# An antibody Fv against 2-iminobutanoate/2-iminopropanoate deaminase

Our target is a Terrabacteria-group 2-iminobutanoate/2-iminopropanoate deaminase: MKKLLKSSKAPKAIGPYSPAIEVEGFKKIIFLSGQIPLDPETGEMVGVDIKEQAKRVLLNIQALLEEINLSLENVVKNTVFLTNLQDFSDFNEVYKEFFKEIYPARTTIEVKGLPRGSLIEIESIAVEF

Our starting Fv is: VH: QVQLQESGPGLVAPSQSLSITCTVSGFELITYIINWVRQPPGKGLEWLGMIFGLGKTNYNSALKSRLSISKDNSKSQVFLKMNSLHTDDTARYYCARRPNESRDYWGQGTTLTVSS VL: DIVLTQSPASLSASVGETVTITCRASGNLNNGVAWYQQKQGKSPQLLVYYTSRLVDGVPSRFSGSGSGTQYSLKINSLQPDDFGSYYCQHYDNQGWTFGGGTKLEIK

This is the structural model for those sequences.
């Protein structure tokens, strides 16, 4: 089961992430390749802004997990790559539509560029219990 | 406020087909798993099947040949269809959202009577 | 397919008594067990999930336990509001299975 791990000697979460996630008693660990906002049928980029692109990315992650009867609830870690940190607030709005408490642990960083000119890429780790 | 509400025909003749709609509000259907459960009068709960956010389905193996679950995420609706009805299919039919952490949500159910 | 055998099928007890309902499985459930309460004419309500975790707002006199193929719901100090039917459930990423139910009648 995934479990929130926190400490009074470390900063509290100030957003839709957990400071740490502890995992025990699992059957499988699933490592997802970083997802960019490609349409699954055409392979073309979808969306002109961060909200549209983030939604497509999160749907791609969800689709991979549902293939093995899992959901976004099984995600324990997300690494988020943005080309512009000014998009962070808008990204978080979409992110909170898809993830609920207990949130995955999360890293968000700005990078110079992403494949196909994407505004966002997300790499996820999920666990089946 | 999260709500699920079932609607169906009430009375159907044997050998015909059932169609029940679960309409949801207060949450985005695409990110949740919806289950169907039935309960014959005076009897226990029976799981029928489930549908994932993007449309994958799993069914009760005993009923799989007669069941179809589908959804329209944009209309916030989930559909249960059952063919070749028998009088034994008389029951209250529920849709339920898979619990998110420590919460569950069920509709109040709709009664189907299968009778000539 | 997992089969759940719930016992007893019915139970009468007085207010203040402690009762235990059991759920036996045909295979290992890996703690994927929930307990539901159903009042007459109402939808089922989740009490316990993951074997022993109480839903928010459920009184602490309810407790779940078990492992492997045997699981229990214990109700300490029965109250009049505890009257109704109880169901054990197995759940996993494939679906749900319910036990046959227990009717709890308060004298």
């Amino acid at each position: 089961m995934k479990k929130l791990l926190k400490s009074s000697k470390a900063p509290k979460a100030i957003g839709p992430y957990s400071p740490a996630i502890e995992v025990e008693g699992f059957k499988k660990i699933i490592f997802l390749s970083g997802q960019i906002p490609l349409d699954p049928e055409t392979g073309e980029m979808v969306g002109v802004d961060i909200k549209e692109q983030a939604k497509r990315v999160l749907l791609n992650i969800q689709a991979l997990l549902e293939e093995i009867n899992l959901s976004l609830e099984n995600v324990v870690k997300n690494t988020v790559f943005l080309t512009n940190l000014q998009d962070f607030s808008d990204f978080n709005e979409v992110y909170k539509e898809f993830f609920k408490e207990i949130y995955p642990a999360r890293t968000t960083i700005e990078v110079k560029g992403l494949p196909r000119g994407s505004l966002i890429e997300i790499e996820s780790i999920a666990v089946e219990f | 406020q999260v709500q699920l509400q079932e609607s169906g025909p009430g009375l159907v003749a044997p050998s015909q087909s059932l169609s029940i709609t679960c309409t949801v509000s207060g949450f985005e259907l695409i990110t949740y798993i919806i289950n169907w459960v039935r309960q014959p009068p005076g009897k226990g709960l029976e799981w029928l099947g489930m549908i994932f956010g993007l449309g994958k389905t799993n069914y009760n193996s005993a009923l799989k040949s007669r069941l179809s679950i589908s959804k329209d995420n944009s209309k916030s609706q989930v559909f249960l269809k059952m063919n070749s009805l028998h009088t034994d299919d008389t029951a209250r039919y529920y849709c339920a959202r898979r619990p998110n952490e420590s919460r569950d949500y069920w509709g109040q159910g709709t009664t189907l009577t299968v009778s000539s | 397919d997992i089969v759940l055998t719930q016992s007893p099928a019915s139970l009468s007890a007085s207010v203040g008594e402690t009762v235990t309902i059991t759920c036996r499985a045909s295979g290992n459930l890996n703690n994927g067990v929930a307990w539901y309460q159903q009042k007459q004419g109402k939808s089922p309500q989740l009490l316990v999930y993951y074997t022993s975790r109480l839903v928010d707002g459920v009184p602490s006199r309810f407790s779940g336990s078990g492992s492997g193929t045997q699981y229990s719901l214990k109700i300490n100090s029965l109250q009049p509001d505890d009257f109704g039917s109880y169901y054990c459930q197995h759940y996993d990423n494939q679906g749900w299975t319910f036990g046959g139910g227990t009717k709890l009648e308060i004298k």

The site spans a helical stretch from L59 to I68, the loop and turn through N74, the region around F98 and the target's N-terminus. HC and LC mark the antibody's heavy and light chains, each numbered sequentially, and unmarked residues are the target's. Nothing here is measured in a lab: structures and outcomes alike are computed. We compare each mutant with the parent, the best design so far.

## HC I to Y at position 30, G to Y at 55, K to H at 56

HC I30 touches L59 and makes a backbone hydrogen bond to Q62. HC G55 grazes E66, and HC K56 hydrogen-bonds to N69 and the backbones of E66 and E67. Predicted affinity is far lower. The model cannot place this mutant reliably, and we cannot yet divide the blame.

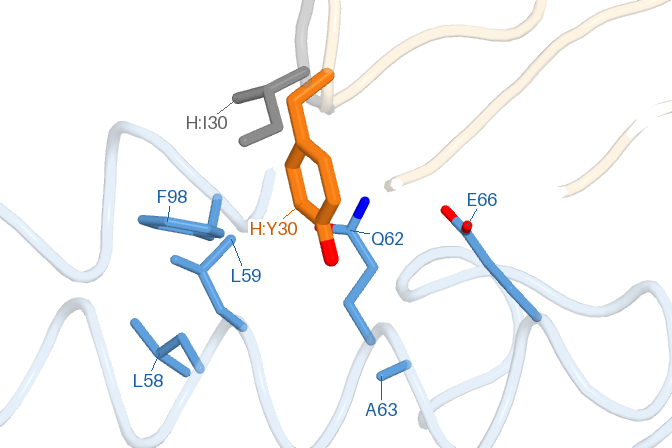
HC I to Y at position 30, overlaid on the parent's pose near L59, Q62 and F98, with old side chain gray, new orange and target blue. Dashes in these pictures mark polar contacts in a single prediction; the description keeps to bonds found in a majority of the models.

## HC G to Y at position 55

Now we change only the glycine beside E66, in CDR-H2. The mutant scores far below the parent. Its pose is uncertain, so contacts tell us nothing, but the loop may need glycine's backbone freedom.

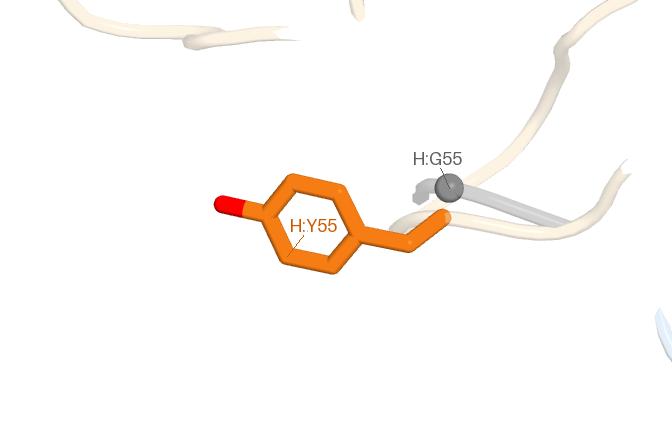
HC G to Y at position 55, overlaid on the parent's pose, with no target residue close enough to draw.

## HC G to S at position 53

This glycine hydrogen-bonds to E66 through its backbone. Serine gives a much poorer predicted binder. With no dependable pose, we can only infer that a side chain disturbs the turn.

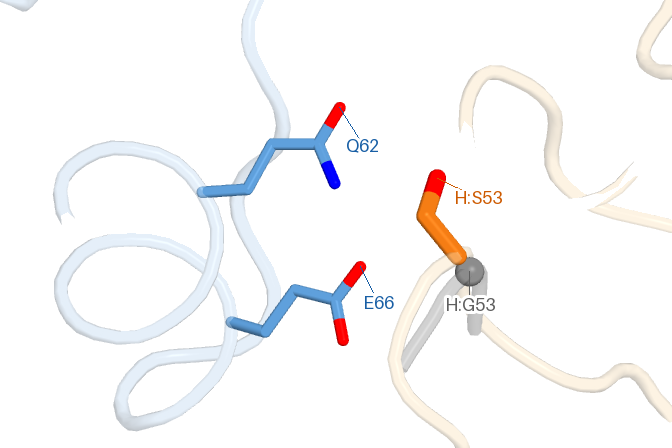
HC G to S at position 53, with Q62 and E66.

## HC L to A at position 54

HC L54 lies against Q62, A63 and E66, and its backbone bonds to E66. The mutant is expected to be a far weaker binder. Its placement is unclear, but a methyl group probably covers too little of the helix.

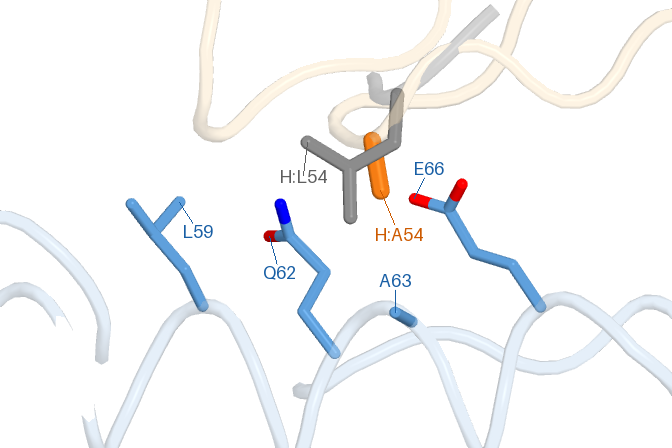
HC L to A at position 54, with L59, Q62, A63 and E66.

## HC K to L at position 56

The lysine bonds to E66, E67 and N69. This mutant comes out far behind in the prediction. Leucine merely rests against N69, and the lost hydrogen bonds are the likely cost: an amine suits backbone carbonyls at a helix end, while hydrocarbon offers them nothing.

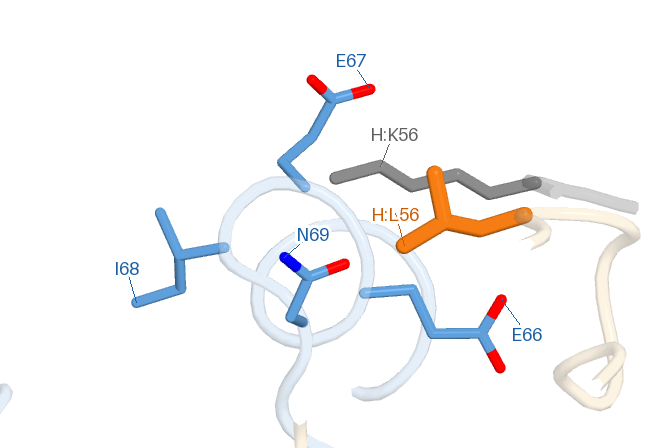
HC K to L at position 56, with E66 through N69.

## HC L to Y at position 54

Back to the leucine covering Q62, A63 and E66. With tyrosine, predicted affinity is lower. The ring touches L59 and A63 and hydrogen-bonds to R56, and the backbone bond survives. Packing against Q62 and E66 disappears, which may outweigh the gains.

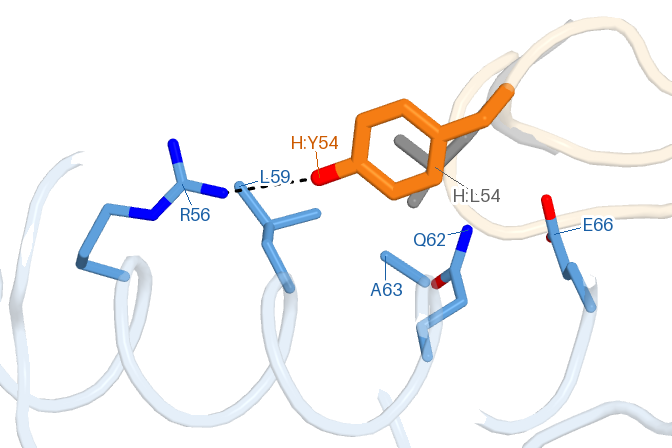
HC L to Y at position 54, with R56, L59, Q62, A63 and E66.

## HC K to Y at position 56, HC E to L at 101, LC N to H at 93

Besides the hydrogen-bonding lysine, we replace HC E101, which touches the target's E101 and bonds to the I102 backbone, and LC N93, which touches N69. The result scores far below the parent. No trustworthy pose emerges; losing the lysine is a plausible cause, but is not isolated here.

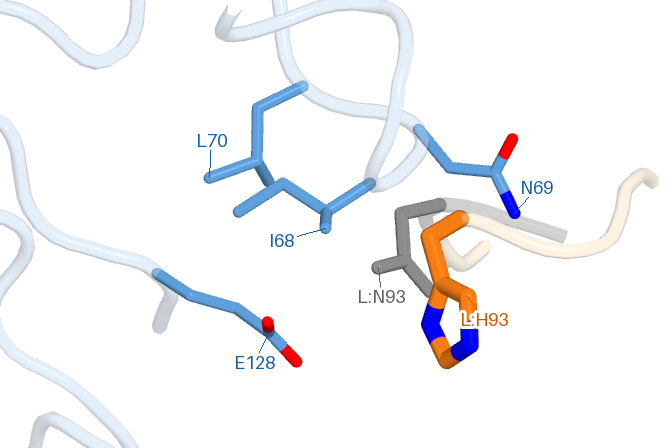
LC N to H at position 93, overlaid on the parent's pose near I68, N69, L70 and E128.

## HC G to N at position 53, HC N to R at 100, LC Y to F at 50

HC G53 bonds to E66, HC N100 brushes E73 and E101, and LC Y50 contacts M1. This is a poorer predicted binder. The arginine forms a salt bridge with E73, bonds to the F98 backbone and touches K100, while the phenylalanine keeps M1. HC N53 meets Q62 but loses the E66 bond. HC L54 slips off E66 as HC G55 and HC K56 gain backbone bonds to it. That rearrangement may be the cost, though no mutation is isolated.

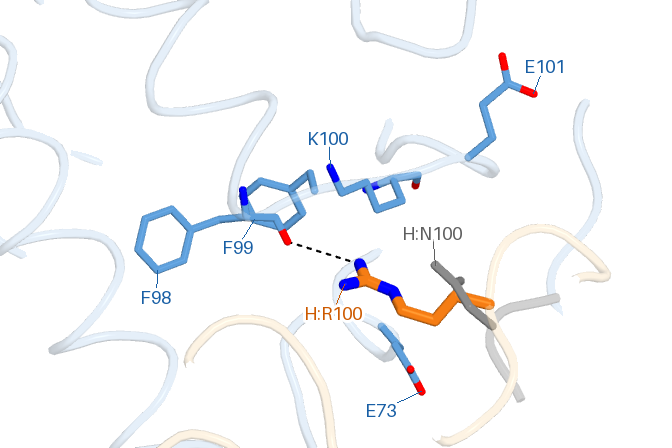
HC N to R at position 100, with E73 and F98 through E101.

## HC N to T at position 58

This CDR-H2 asparagine only skims N69. The mutant comes out ahead in the prediction and becomes the parent. Threonine's contact is just as faint, so contacts do not explain the gain.

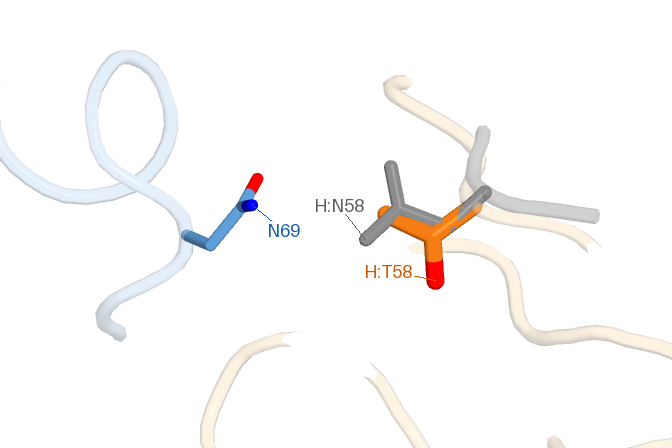
HC N to T at position 58, with N69.

## HC T to H at position 58

We now replace that threonine at the edge of N69. Predicted affinity is lower. Histidine touches and hydrogen-bonds to N69, but LC N93 loses its bond to the I68 backbone and LC N30 leaves K27. The larger ring may unsettle the light chain's fit.

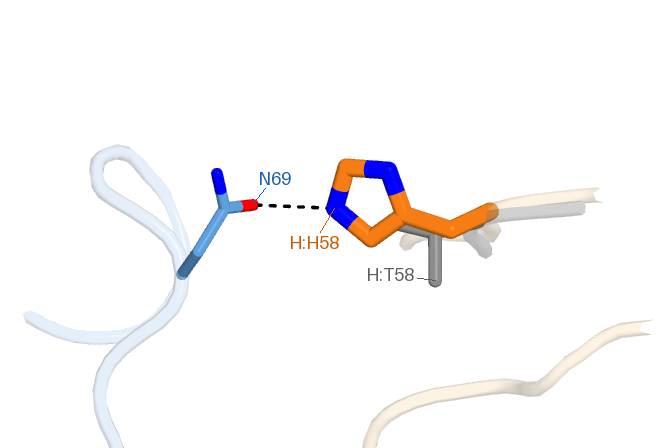
HC T to H at position 58, with N69.

## HC T to L at position 31

HC T31, in CDR-H1, rests against F98. The prediction is essentially unchanged, and the parent stays. Leucine keeps that contact while LC N30 loses K27, so extra hydrocarbon alone brings no evident benefit.

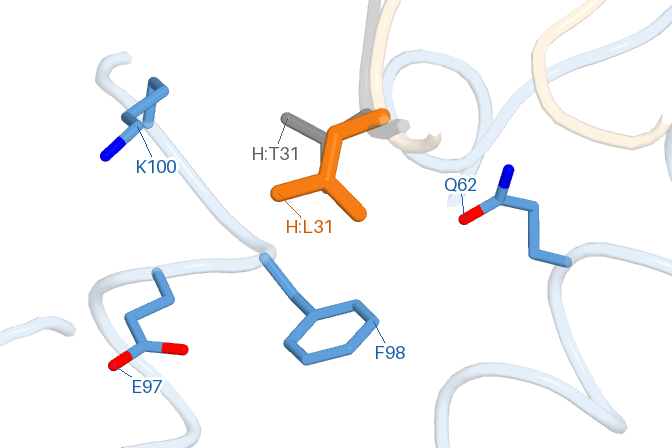
HC T to L at position 31, with Q62, E97, F98 and K100.

## HC L to V at position 54

Again we vary the leucine over Q62, A63 and E66. Valine is expected to be a much weaker binder. The pose is unresolved, but alongside alanine and tyrosine, this suggests that leucine's length and shape matter beyond hydrophobicity.

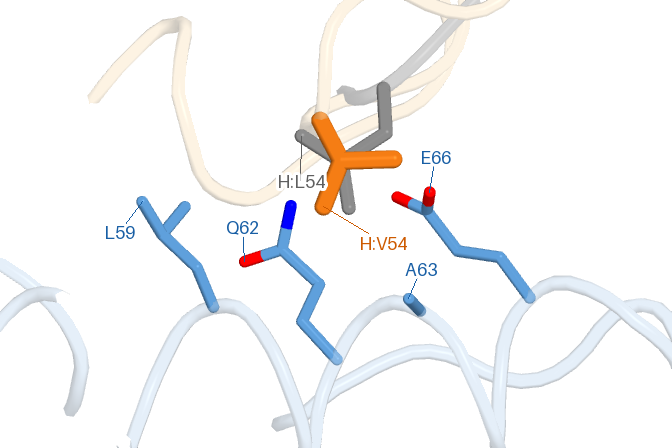
HC L to V at position 54, with L59, Q62, A63 and E66.

## HC T to L at position 31, HC N to L at 100, LC R to N at 53

HC T31 contacts F98, and HC N100 grazes E73 and E101. LC R53 touches M1 but sits near the like-charged K3. The mutant is a better predicted binder, and all three mutations pass into the new parent. HC L31 keeps F98, HC L100 lies against E73 with a backbone hydrogen bond, and LC N53 keeps M1 without the repulsion. Since HC L31 alone was neutral, the gain probably involves the other two, though we cannot separate them.

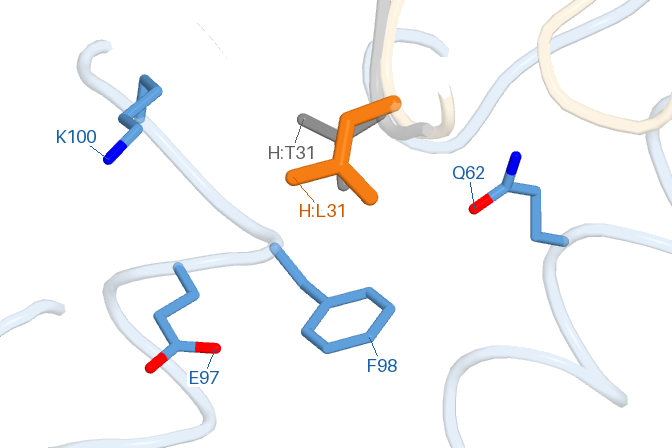
HC T to L at position 31 in the triple mutant, with Q62, E97, F98 and K100.

## HC P to D at position 99

This CDR-H3 proline makes marginal contact with E73. The mutant scores about level with the parent, which we keep. Aspartate meets E73 and HC E101 gains contact with I102, but both acids now lie near E73's negative charge, perhaps cancelling the benefit.

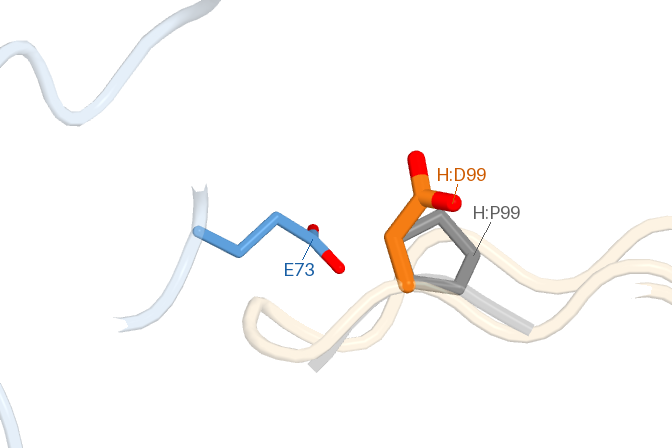
HC P to D at position 99, with E73.

## HC E to Y at position 101

In the current parent, HC E101 touches K2 and bonds to its backbone. Predicted affinity is higher, and the mutation is carried forward. Tyrosine gives up the hydrogen bond but spreads across M1, K2 and I102, whose nonpolar surfaces likely suit a ring better than a carboxylate.

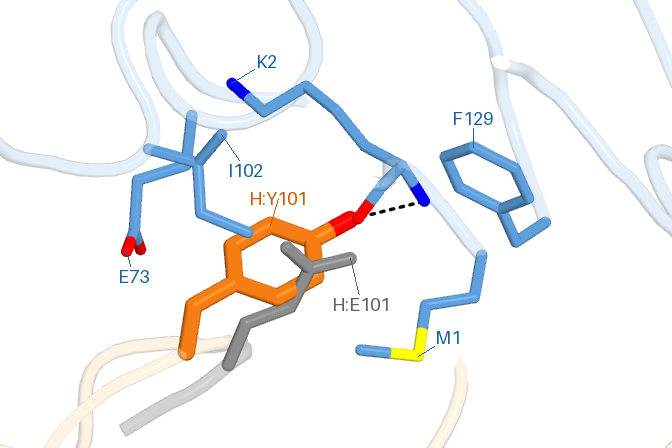
HC E to Y at position 101, with M1, K2, E73, I102 and F129.

## HC I to R at position 33

HC I33, in CDR-H1, just reaches S71. The mutant comes out behind in the prediction. Arginine hydrogen-bonds to S71 and HC Y101 gains E73, but LC N53 loses M1. Fitting in a long, charged side chain may cost more than the bond returns.

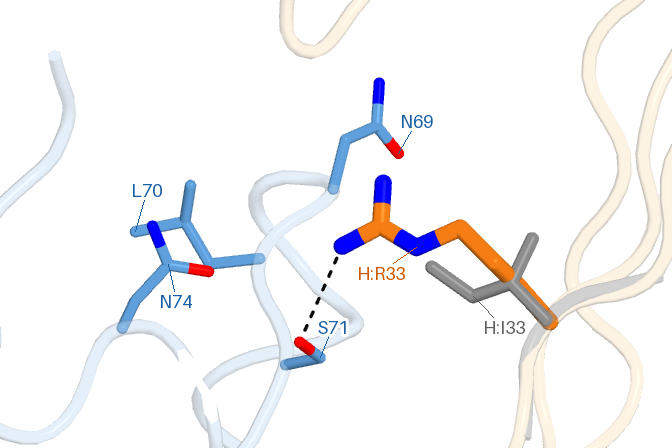
HC I to R at position 33, with N69, L70, S71 and N74.

## HC T to H at position 58, revisited

In the updated parent, HC T58 still only skims N69. The mutant scores below the parent. Histidine again bonds to N69, while LC N93 loses its backbone bond to N69 and LC N53 loses M1. Both times, the ring seems to gain its contact at the light chain's expense.

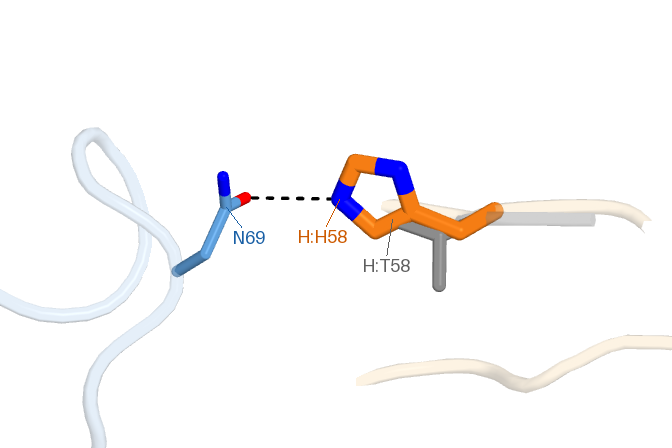
HC T to H at position 58 in the updated parent, with N69.

## What this target wants

The best design carries HC L31, T58, L100 and Y101 with LC N53, and is a far better predicted binder than the start, with a confidently modelled interface: VH: QVQLQESGPGLVAPSQSLSITCTVSGFELILYIINWVRQPPGKGLEWLGMIFGLGKTTYNSALKSRLSISKDNSKSQVFLKMNSLHTDDTARYYCARRPLYSRDYWGQGTTLTVSS VL: DIVLTQSPASLSASVGETVTITCRASGNLNNGVAWYQQKQGKSPQLLVYYTSNLVDGVPSRFSGSGSGTQYSLKINSLQPDDFGSYYCQHYDNQGWTFGGGTKLEIK

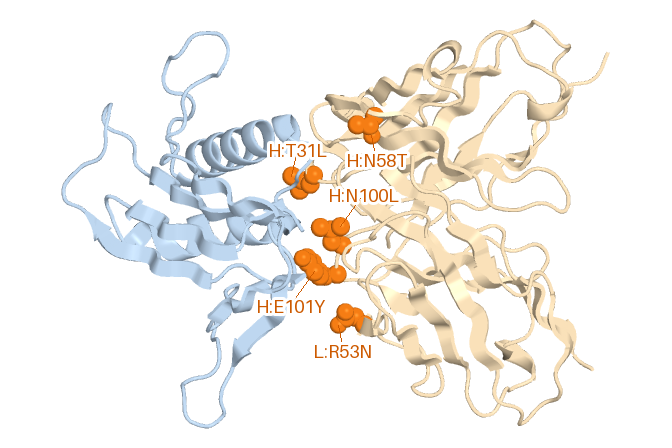
The final complex, target pale blue and binder pale orange, with side chains that differ from the start as orange spheres.

The predictions favor preserving CDR-H2 against Q62 through N69: glycine at HC 53 and 55, leucine at HC 54 to cover the helix, and lysine at HC 56 to hydrogen-bond to its end. HC F52 and LC N93 also meet N69, while HC I30 and L31 cover L59 and F98.

Around that core, they favor a compact threonine at HC 58 and an aromatic ring at HC 101 against M1, K2 and I102. Leucine at HC 100 by E73 and a neutral residue at LC 53 near K3 are supported only in combination. They disfavor resizing HC 54, replacing the CDR-H2 glycines or lysine, and adding bulk at HC 33 or 58 for a hydrogen bond that costs light-chain contacts.